Nanobody swaps against a Salinivirgaceae DUF4783 protein

The nanobody covers a surface of beta strands on a DUF4783 domain-containing protein from Salinivirgaceae. This surface combines a patch of aliphatic and aromatic side chains with a glycine-containing stretch and several charged and polar residues. All structures and binding changes described here are computed, and it would take experiments to confirm them.

Target sequence, which may be a single domain of the protein: MLKQIGTVLLLITAFHLHSQTALEMPKKLDLGIKKGDASIVARFFNENLEMAIEGDENIYSARQAEFVLQKFFRAHKPKSFYINHQGGKTNTSYIIGTLSTENGSFKMILLLKKSDISVKIHQLRIENE

Starting nanobody: QVQLVESGGGLVQAGGSLRLSCAASGYTSLIQGYGWFRQAPGKEREGVAAMRRVGGSTLYADSVKGRFTISRDKGKNTVYLQMDSLKPEDTATYYCAAQTIRSIGEGFDHWGQGTQVTVSS

Modelled complex:
């Protein structure tokens, strides 16, 4: 009786875990954000991406986006990054986090997509809290 | 939670113009795109116009091309539908919709309550 109940619970748990896999944020991307290193973060930029920082929103090339992000990090040196929410599917996910800087806190929003073996940022938004 | 509220509906004669507004509030940072949909009595809801938040690219139903224009104030949370050369067949309840980042690009996941547009001959 107890063994059969335990077996059913394990199968339900295993099925549930297999059906809820979302694309994770790469550890190097997280480090780049926390260090305020735009060159590290830019390695994850898609060729073109939607970027919005402090009300300036455009579709940028990866190189343009790196410059815009670098300017932001120089003005607002990151101290920490906390993921408030995340979700999505195996090849596409979103991240909503709080970026704490030396002179203010910011909401940071990313859309990540996996293509072949690489994870790319397709959207990046940074707004005042 | 994103909230959308339409306004500007009403009664107008054929050939006339009307401008709908949609005010977005709440977690508007999540919004990636906006749309206008409509539903006439006895018909299925249909897409009318859509635009991306960043870059502003637009898409229109063939039935409204050249007559309707979707727009927004950059940096504001208000979306507009300018409707010109209105026809009786444009009579419907018009809905504002938003695509948020949580939908991961797979459609509109937030809707307003609708505003009535009636075009008389």
């Amino acid at each position: 009786m107890l063994k059969q109940i335990g077996t059913v619970l394990l199968l339900i748990t295993a099925f549930h875990l297999h059906s809820q896999t979302a694309l994770e944020m790469p550890k190097k991307l997280d480090l780049g954000i926390k260090k305020g290193d735009a060159s590290i973060v830019a390695r994850f930029f898609n060729e073109n991406l939607e970027m919005a920082i402090e009300g300036d929103e455009n579709i940028y090339s990866a190189r343009q986006a790196e410059f815009v992000l670098q300017k932001f990090f120089r003005a607002h040196k990151p101290k920490s990054f906390y993921i408030n929410h995340q979700g999505g599917k195996t090849n596409t996910s979103y991240i909503i986090g709080t970026l704490s800087t030396e002179n203010g806190s910011f909401k940071m929003i990313l859309l990540l997509k996996k293509s072949d073996i690489s994870v790319k940022i397709h959207q990046l938004r940074i707004e005042n809290e | 939670q994103v909230q959308l509220v339409e306004s500007g509906g009403g009664l107008v004669q054929a050939g006339g113009s009307l401008r709908l507004s949609c005010a977005a509030s709440g977690y508007t940072s999540l919004i990636q795109g906006y749309g206008w949909f409509r539903q006439a009595p006895g018909k299925e809801r249909e897409g009318v116009a859509a635009m991306r938040r960043v870059g502003g690219s637009t898409l229109y139903a063939d039935s409204v091309k050249g007559r309707f224009t979707i727009s927004r104030d950059k940096g504001k949370n208000t979306v507009y539908l300018q409707m010109d050369s209105l026809k009786p067949e444009d009579t419907a309840t018009y809905y504002c919709a938003a695509q948020t980042i949580r939908s991961i690009g797979e459609g509109f996941d937030h809707w307003g309550q609708g505003t009535q547009v009636t075009v008389s001959s």

Residues are numbered sequentially along each chain, not by an antibody scheme. At the start, the binder's CDR3 lies across target Y94, I109 and L111, its CDR2 faces target E50 and E57, and its CDR1 reaches target I96, Q123 and E127. Each variant is compared with the parent, the best design so far.

1. Swapping G to P at position 107 is predicted to impair binding. Neither residue makes lasting contact with the target from this CDR3 site, but binder I104 leaves target G88, and binder E106 loses its salt bridge to target K89. Proline restricts the backbone and may shift the neighboring part of the loop. The starting design remains the parent.

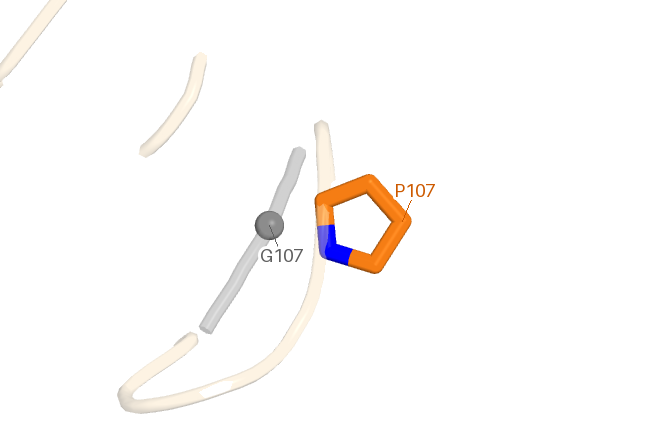
G to P at position 107, with the old side chain gray and the new one orange; target residues, blue in close-ups, are too distant to appear here. These views use one predicted model apiece and draw its polar contacts as dashes; some don't hold up in repeat predictions, and the text doesn't count them.

2. With R to Y at position 52 and I to Y at position 101, computed binding goes down sharply. In the parent, R52 of CDR2 forms a salt bridge with target E50, and I101 of CDR3 rests against target Y94, I109 and L111. The variant cannot be placed reliably, so its contacts are unknown. Lost charge and added bulk are both plausible causes, and the pair is dropped.

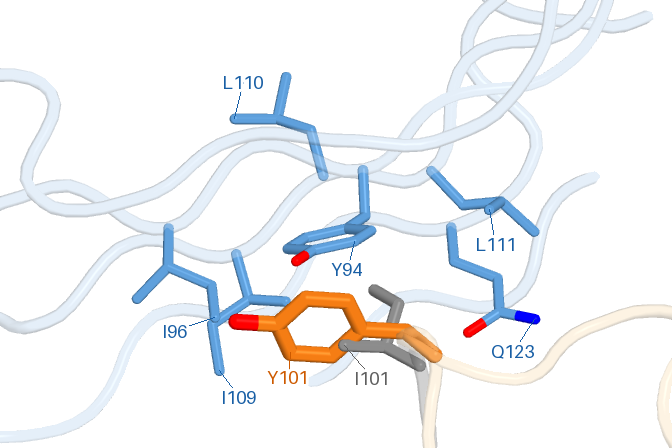
I to Y at position 101, overlaid on the parent's pose near target Y94, I96, I109 and L111.

3. A variant carrying only I to W at position 101 is predicted to bind much worse. Again no dependable pose emerges, and this time a single swap is responsible. Tryptophan's broad, rigid rings may not fit where isoleucine meets target Y94, I109 and L111. Isoleucine stays.

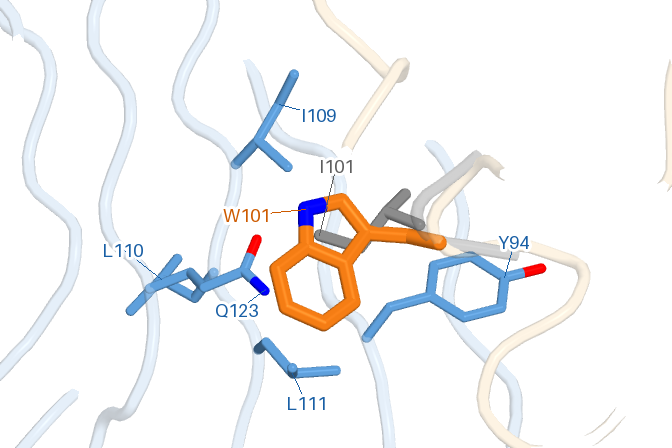
I to W at position 101, superimposed on the parent's pose beside target Y94, I109 and L111.

4. Predicted affinity rises with I to L at position 104. This CDR3 residue still lies against target G88, K89 and T92, but trades L111 for S93 and Y94. Leucine is the same size as isoleucine and branches farther from the backbone, which may let it follow this strand more closely. The variant becomes the parent.

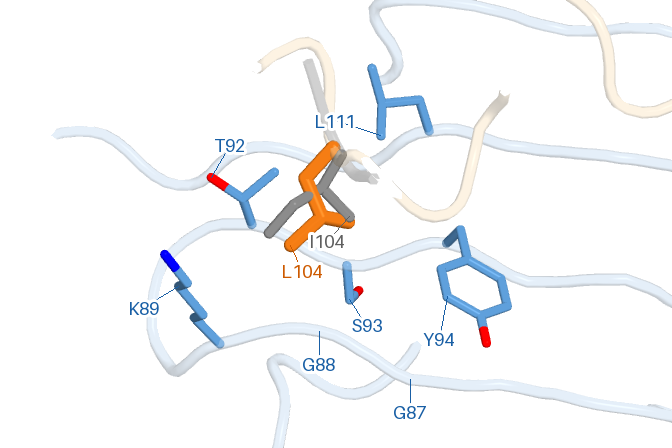
I to L at position 104, with target G88, K89, T92, S93, Y94 and L111.

5. Combining I to V at position 31 with L to Y at position 104 comes out far behind in the prediction. In CDR1, I31 only grazes target R125, and valine has no stable contact. Y104 reaches target G87 but gives up S93, while binder R53 loses its contact with target R125 and its salt bridge to E127. Either swap could have shifted the binder, and neither is kept.

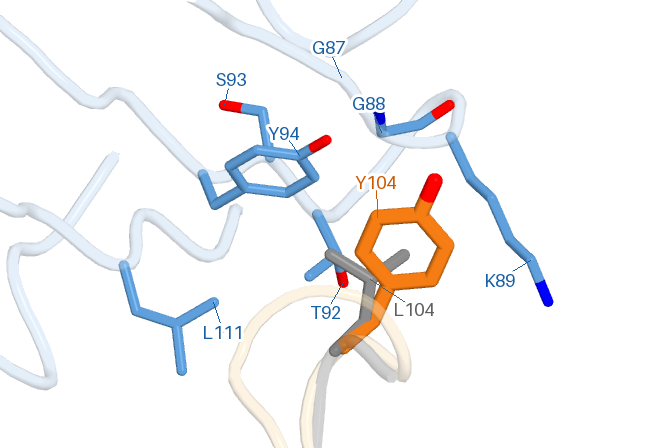
L to Y at position 104, among target G87, G88, K89, T92, S93 and Y94.

6. Changing R to K at position 53 makes predicted affinity fall steeply. The CDR2 arginine lies against target R125, despite their like charges, and forms a salt bridge with target E127. Lysine loses both interactions but remains near R125, and a new hydrogen bond from binder S29 to target K107 does not compensate. Arginine's flat guanidinium group can stack against another arginine, so lysine probably keeps the repulsion without that benefit. R53 is retained.

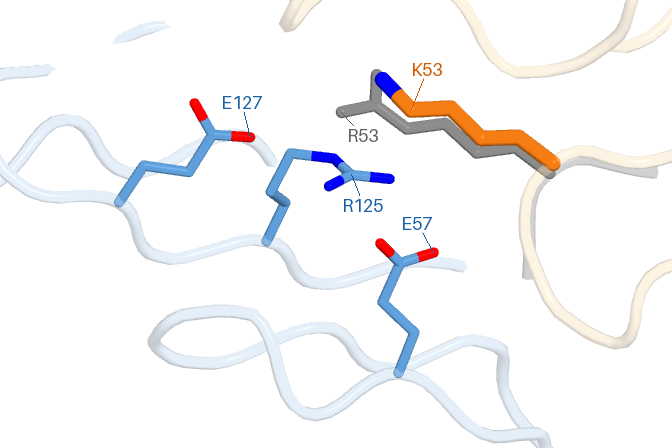
R to K at position 53, near target E57, R125 and E127.

7. Together, Q to T at position 32 and G to D at position 105 are predicted to improve binding. In the parent, Q32 of CDR1 lies against target Q123 and hydrogen bonds to it, while G105 of CDR3 has no consistent partner. Now T32 only brushes Q123, and D105 supplies the hydrogen bond. The shorter threonine may make room for the aspartate, although their contributions cannot be separated. Both pass into the new parent.

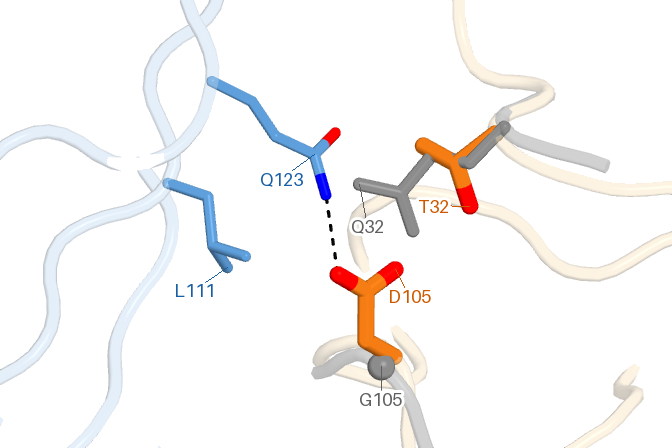
Q to T at position 32 and G to D at position 105, with target L111 and Q123.

8. Computed binding goes down with V to I at position 54. Both side chains sit against target E50, E57 and N58. Elsewhere, binder I31 gains a backbone hydrogen bond to target R125, while binder R53 loses its packing there. The extra carbon may nudge CDR2 out of position, and the parent keeps valine.

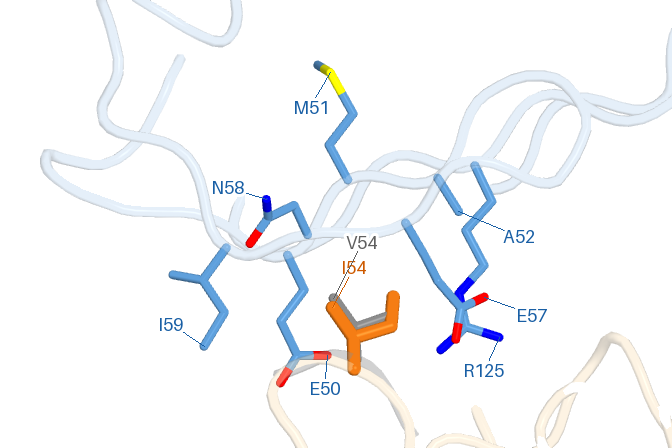
V to I at position 54, with target E50, E57, N58 and R125.

9. The variant with T to L at position 32 is predicted to bind worse. Leucine restores close contact with target Q123, but binder D105 loses its hydrogen bond to that residue and pairs with target K113 instead. A larger nonpolar side chain seems to displace a useful polar interaction. Threonine stays.

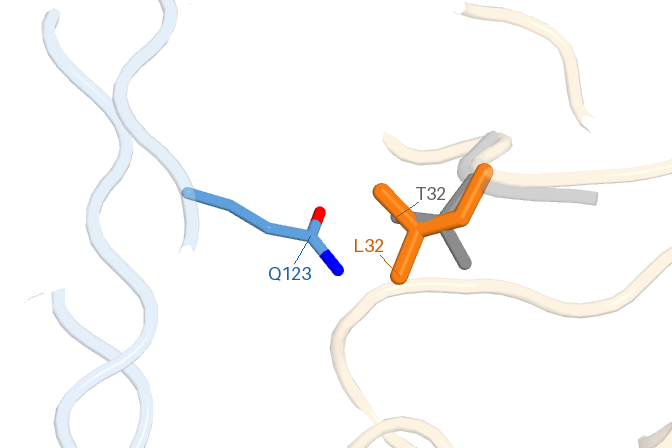
T to L at position 32, beside target Q123.

10. Pairing R to H at position 52 with R to Y at position 102 is predicted to impair binding greatly. Histidine, shorter and mostly neutral, replaces the salt bridge to target E50 with a glancing contact. In CDR3, Y102 keeps arginine's contact with target Y94 and adds I96, and binder D105 gains a salt bridge to target K113. The lost E50 pairing is the likelier cause, though the swaps are not tested apart. Both are discarded.

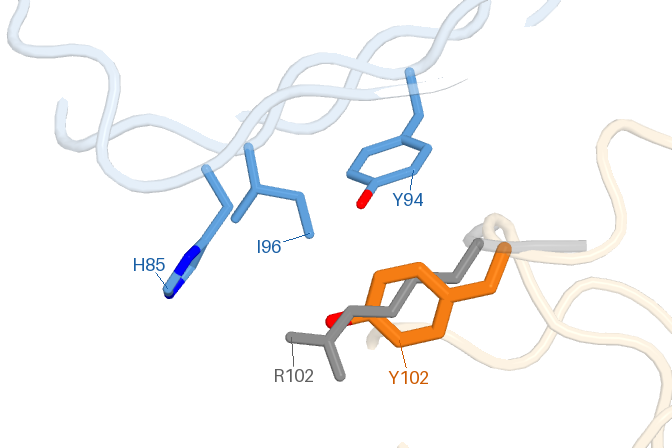
R to Y at position 102, with target H85, Y94 and I96.

11. Predicted affinity falls with R to E at position 53. In this parent, arginine rests against target R125 without a steady salt bridge. Glutamate gives up that contact and brings negative charge close to target E57, although binder I31 gains a backbone hydrogen bond to R125. Reversing the charge appears to exchange one repulsion for another while sacrificing packing, so the parent stands.

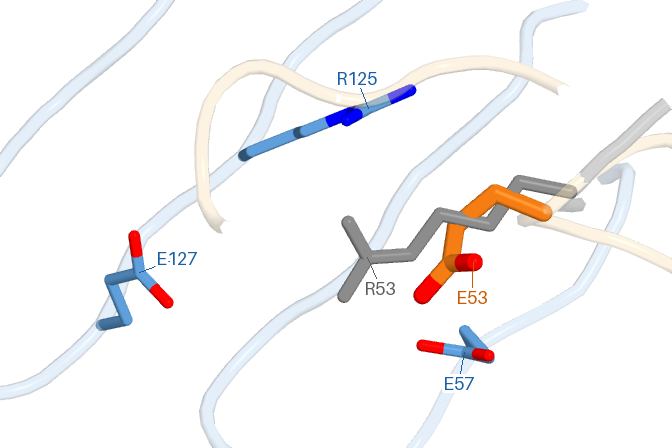
R to E at position 53, near target E57, R125 and E127.

12. The swap of V to H at position 54 comes out behind in the prediction. Histidine stays against target E50, adds a hydrogen bond to it and reaches I59, but leaves E57 and N58. Binder R53 now touches E57. As with isoleucine, a larger side chain may fit this spot less well, even with an added hydrogen bond. Valine is kept.

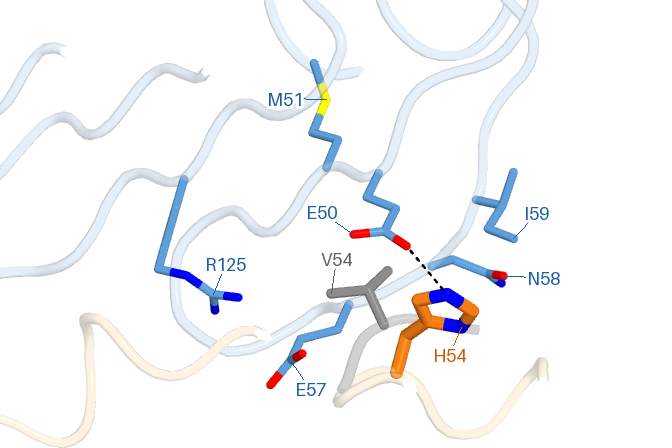
V to H at position 54, with target E50, E57, N58 and I59.

13. With R to F at position 52 and D to E at position 105, the nanobody is predicted to bind far worse. Phenylalanine loses the salt bridge to target E50 and finds no lasting replacement, and binder R53 no longer rests on target R125. E105 keeps the hydrogen bond to target Q123, touches L111 and forms a salt bridge with K113, but also approaches the like-charged E50. Both swaps may therefore worsen the charge balance around E50, and neither is carried forward.

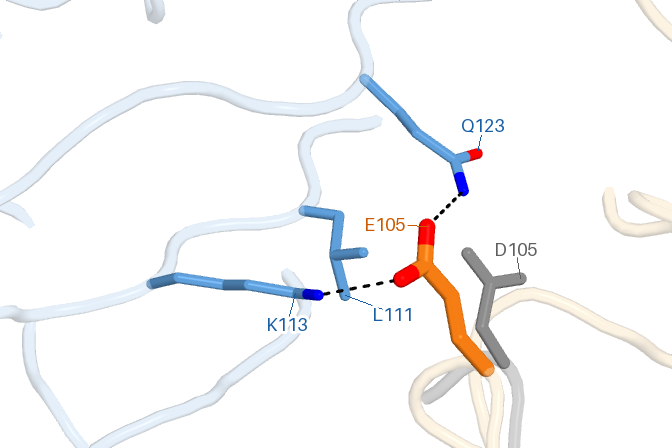
D to E at position 105, with the parent laid onto the variant's pose near target L111, K113 and Q123.

14. Reverting L to I at position 104 sends computed binding down sharply. Leucine's contacts with target G88, K89, T92, S93 and Y94 give way to L111 alone, and binder D105 loses its hydrogen bond to target Q123. The loss exceeds the gain in variant 4, perhaps because leucine now also helps position the neighboring aspartate. Leucine stays.

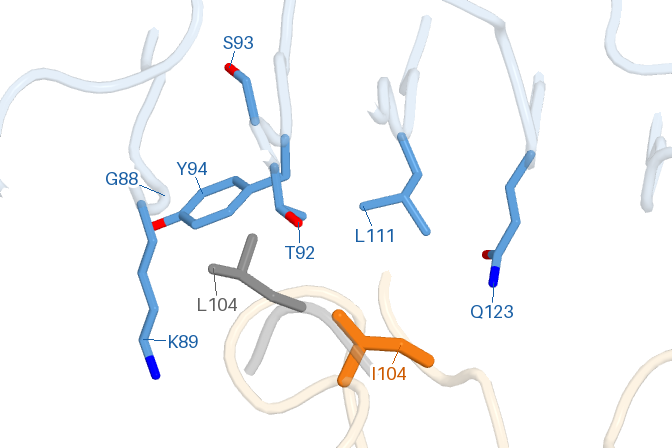
L to I at position 104, with target G88, K89, T92, S93, Y94, L111 and Q123.

15. Predicted affinity is essentially unchanged by I to F at position 101 together with D to N at position 105. Phenylalanine keeps target I109 and L111, but exchanges Y94 and I96 for L110, Q123 and R125. Asparagine preserves the hydrogen bond to target Q123, suggesting that charge is not essential at 105, although the swaps could offset each other. The parent is retained.

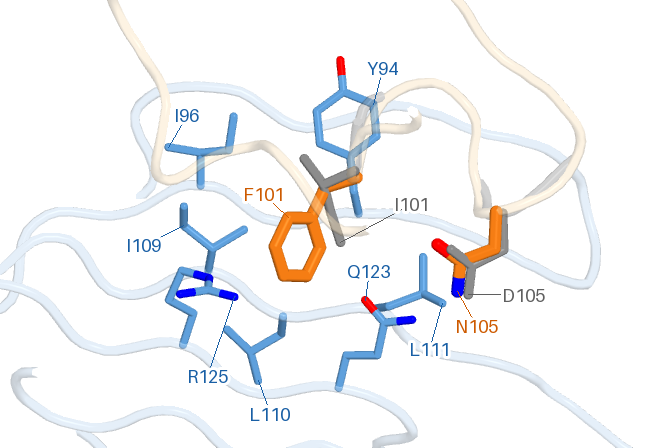
I to F at position 101 and D to N at position 105, with target Y94, I96, I109, L111, Q123 and R125.

The best design is variant 7, which carries Q to T at position 32, I to L at position 104 and G to D at position 105. It is predicted to bind far better than the starting nanobody, and its interface is modelled with confidence.

Final nanobody: QVQLVESGGGLVQAGGSLRLSCAASGYTSLITGYGWFRQAPGKEREGVAAMRRVGGSTLYADSVKGRFTISRDKGKNTVYLQMDSLKPEDTATYYCAAQTIRSLDEGFDHWGQGTQVTVSS

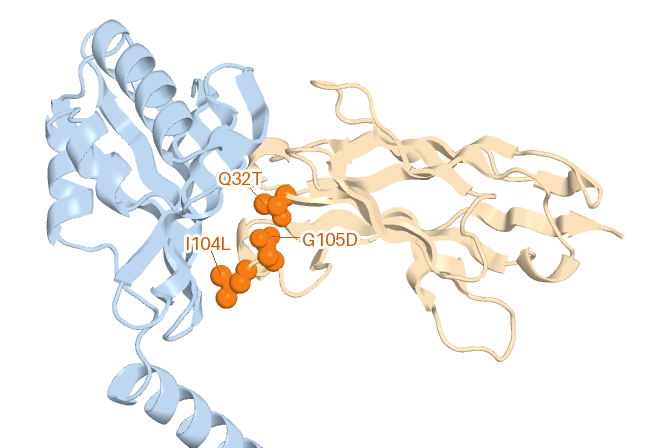
The final complex, with the target pale blue, the binder pale orange and the side chains that differ from the start as orange spheres.

The predictions favor a CDR3 with moderately sized hydrophobic side chains: isoleucine at 101 over target Y94, I96, I109 and L111, and leucine at 104 against target G88, K89 and T92 to Y94. They also favor a short hydrogen-bonding residue at 105 facing target Q123, accompanied by threonine at 32. Phenylalanine at 101 with asparagine at 105 is tolerated. In CDR2, they prefer arginine at 53 against target R125, a compact valine at 54, and apparently arginine at 52 to pair with target E50, though that position is only changed alongside others.

The same predictions argue against tryptophan at 101, isoleucine at 104, proline at 107, leucine at 32, lysine or glutamate at 53, and enlarging 54. Every variant lacking R52 also has much weaker computed binding. On this surface, similar side chains are often not interchangeable, and a new contact should be weighed against the ones it displaces.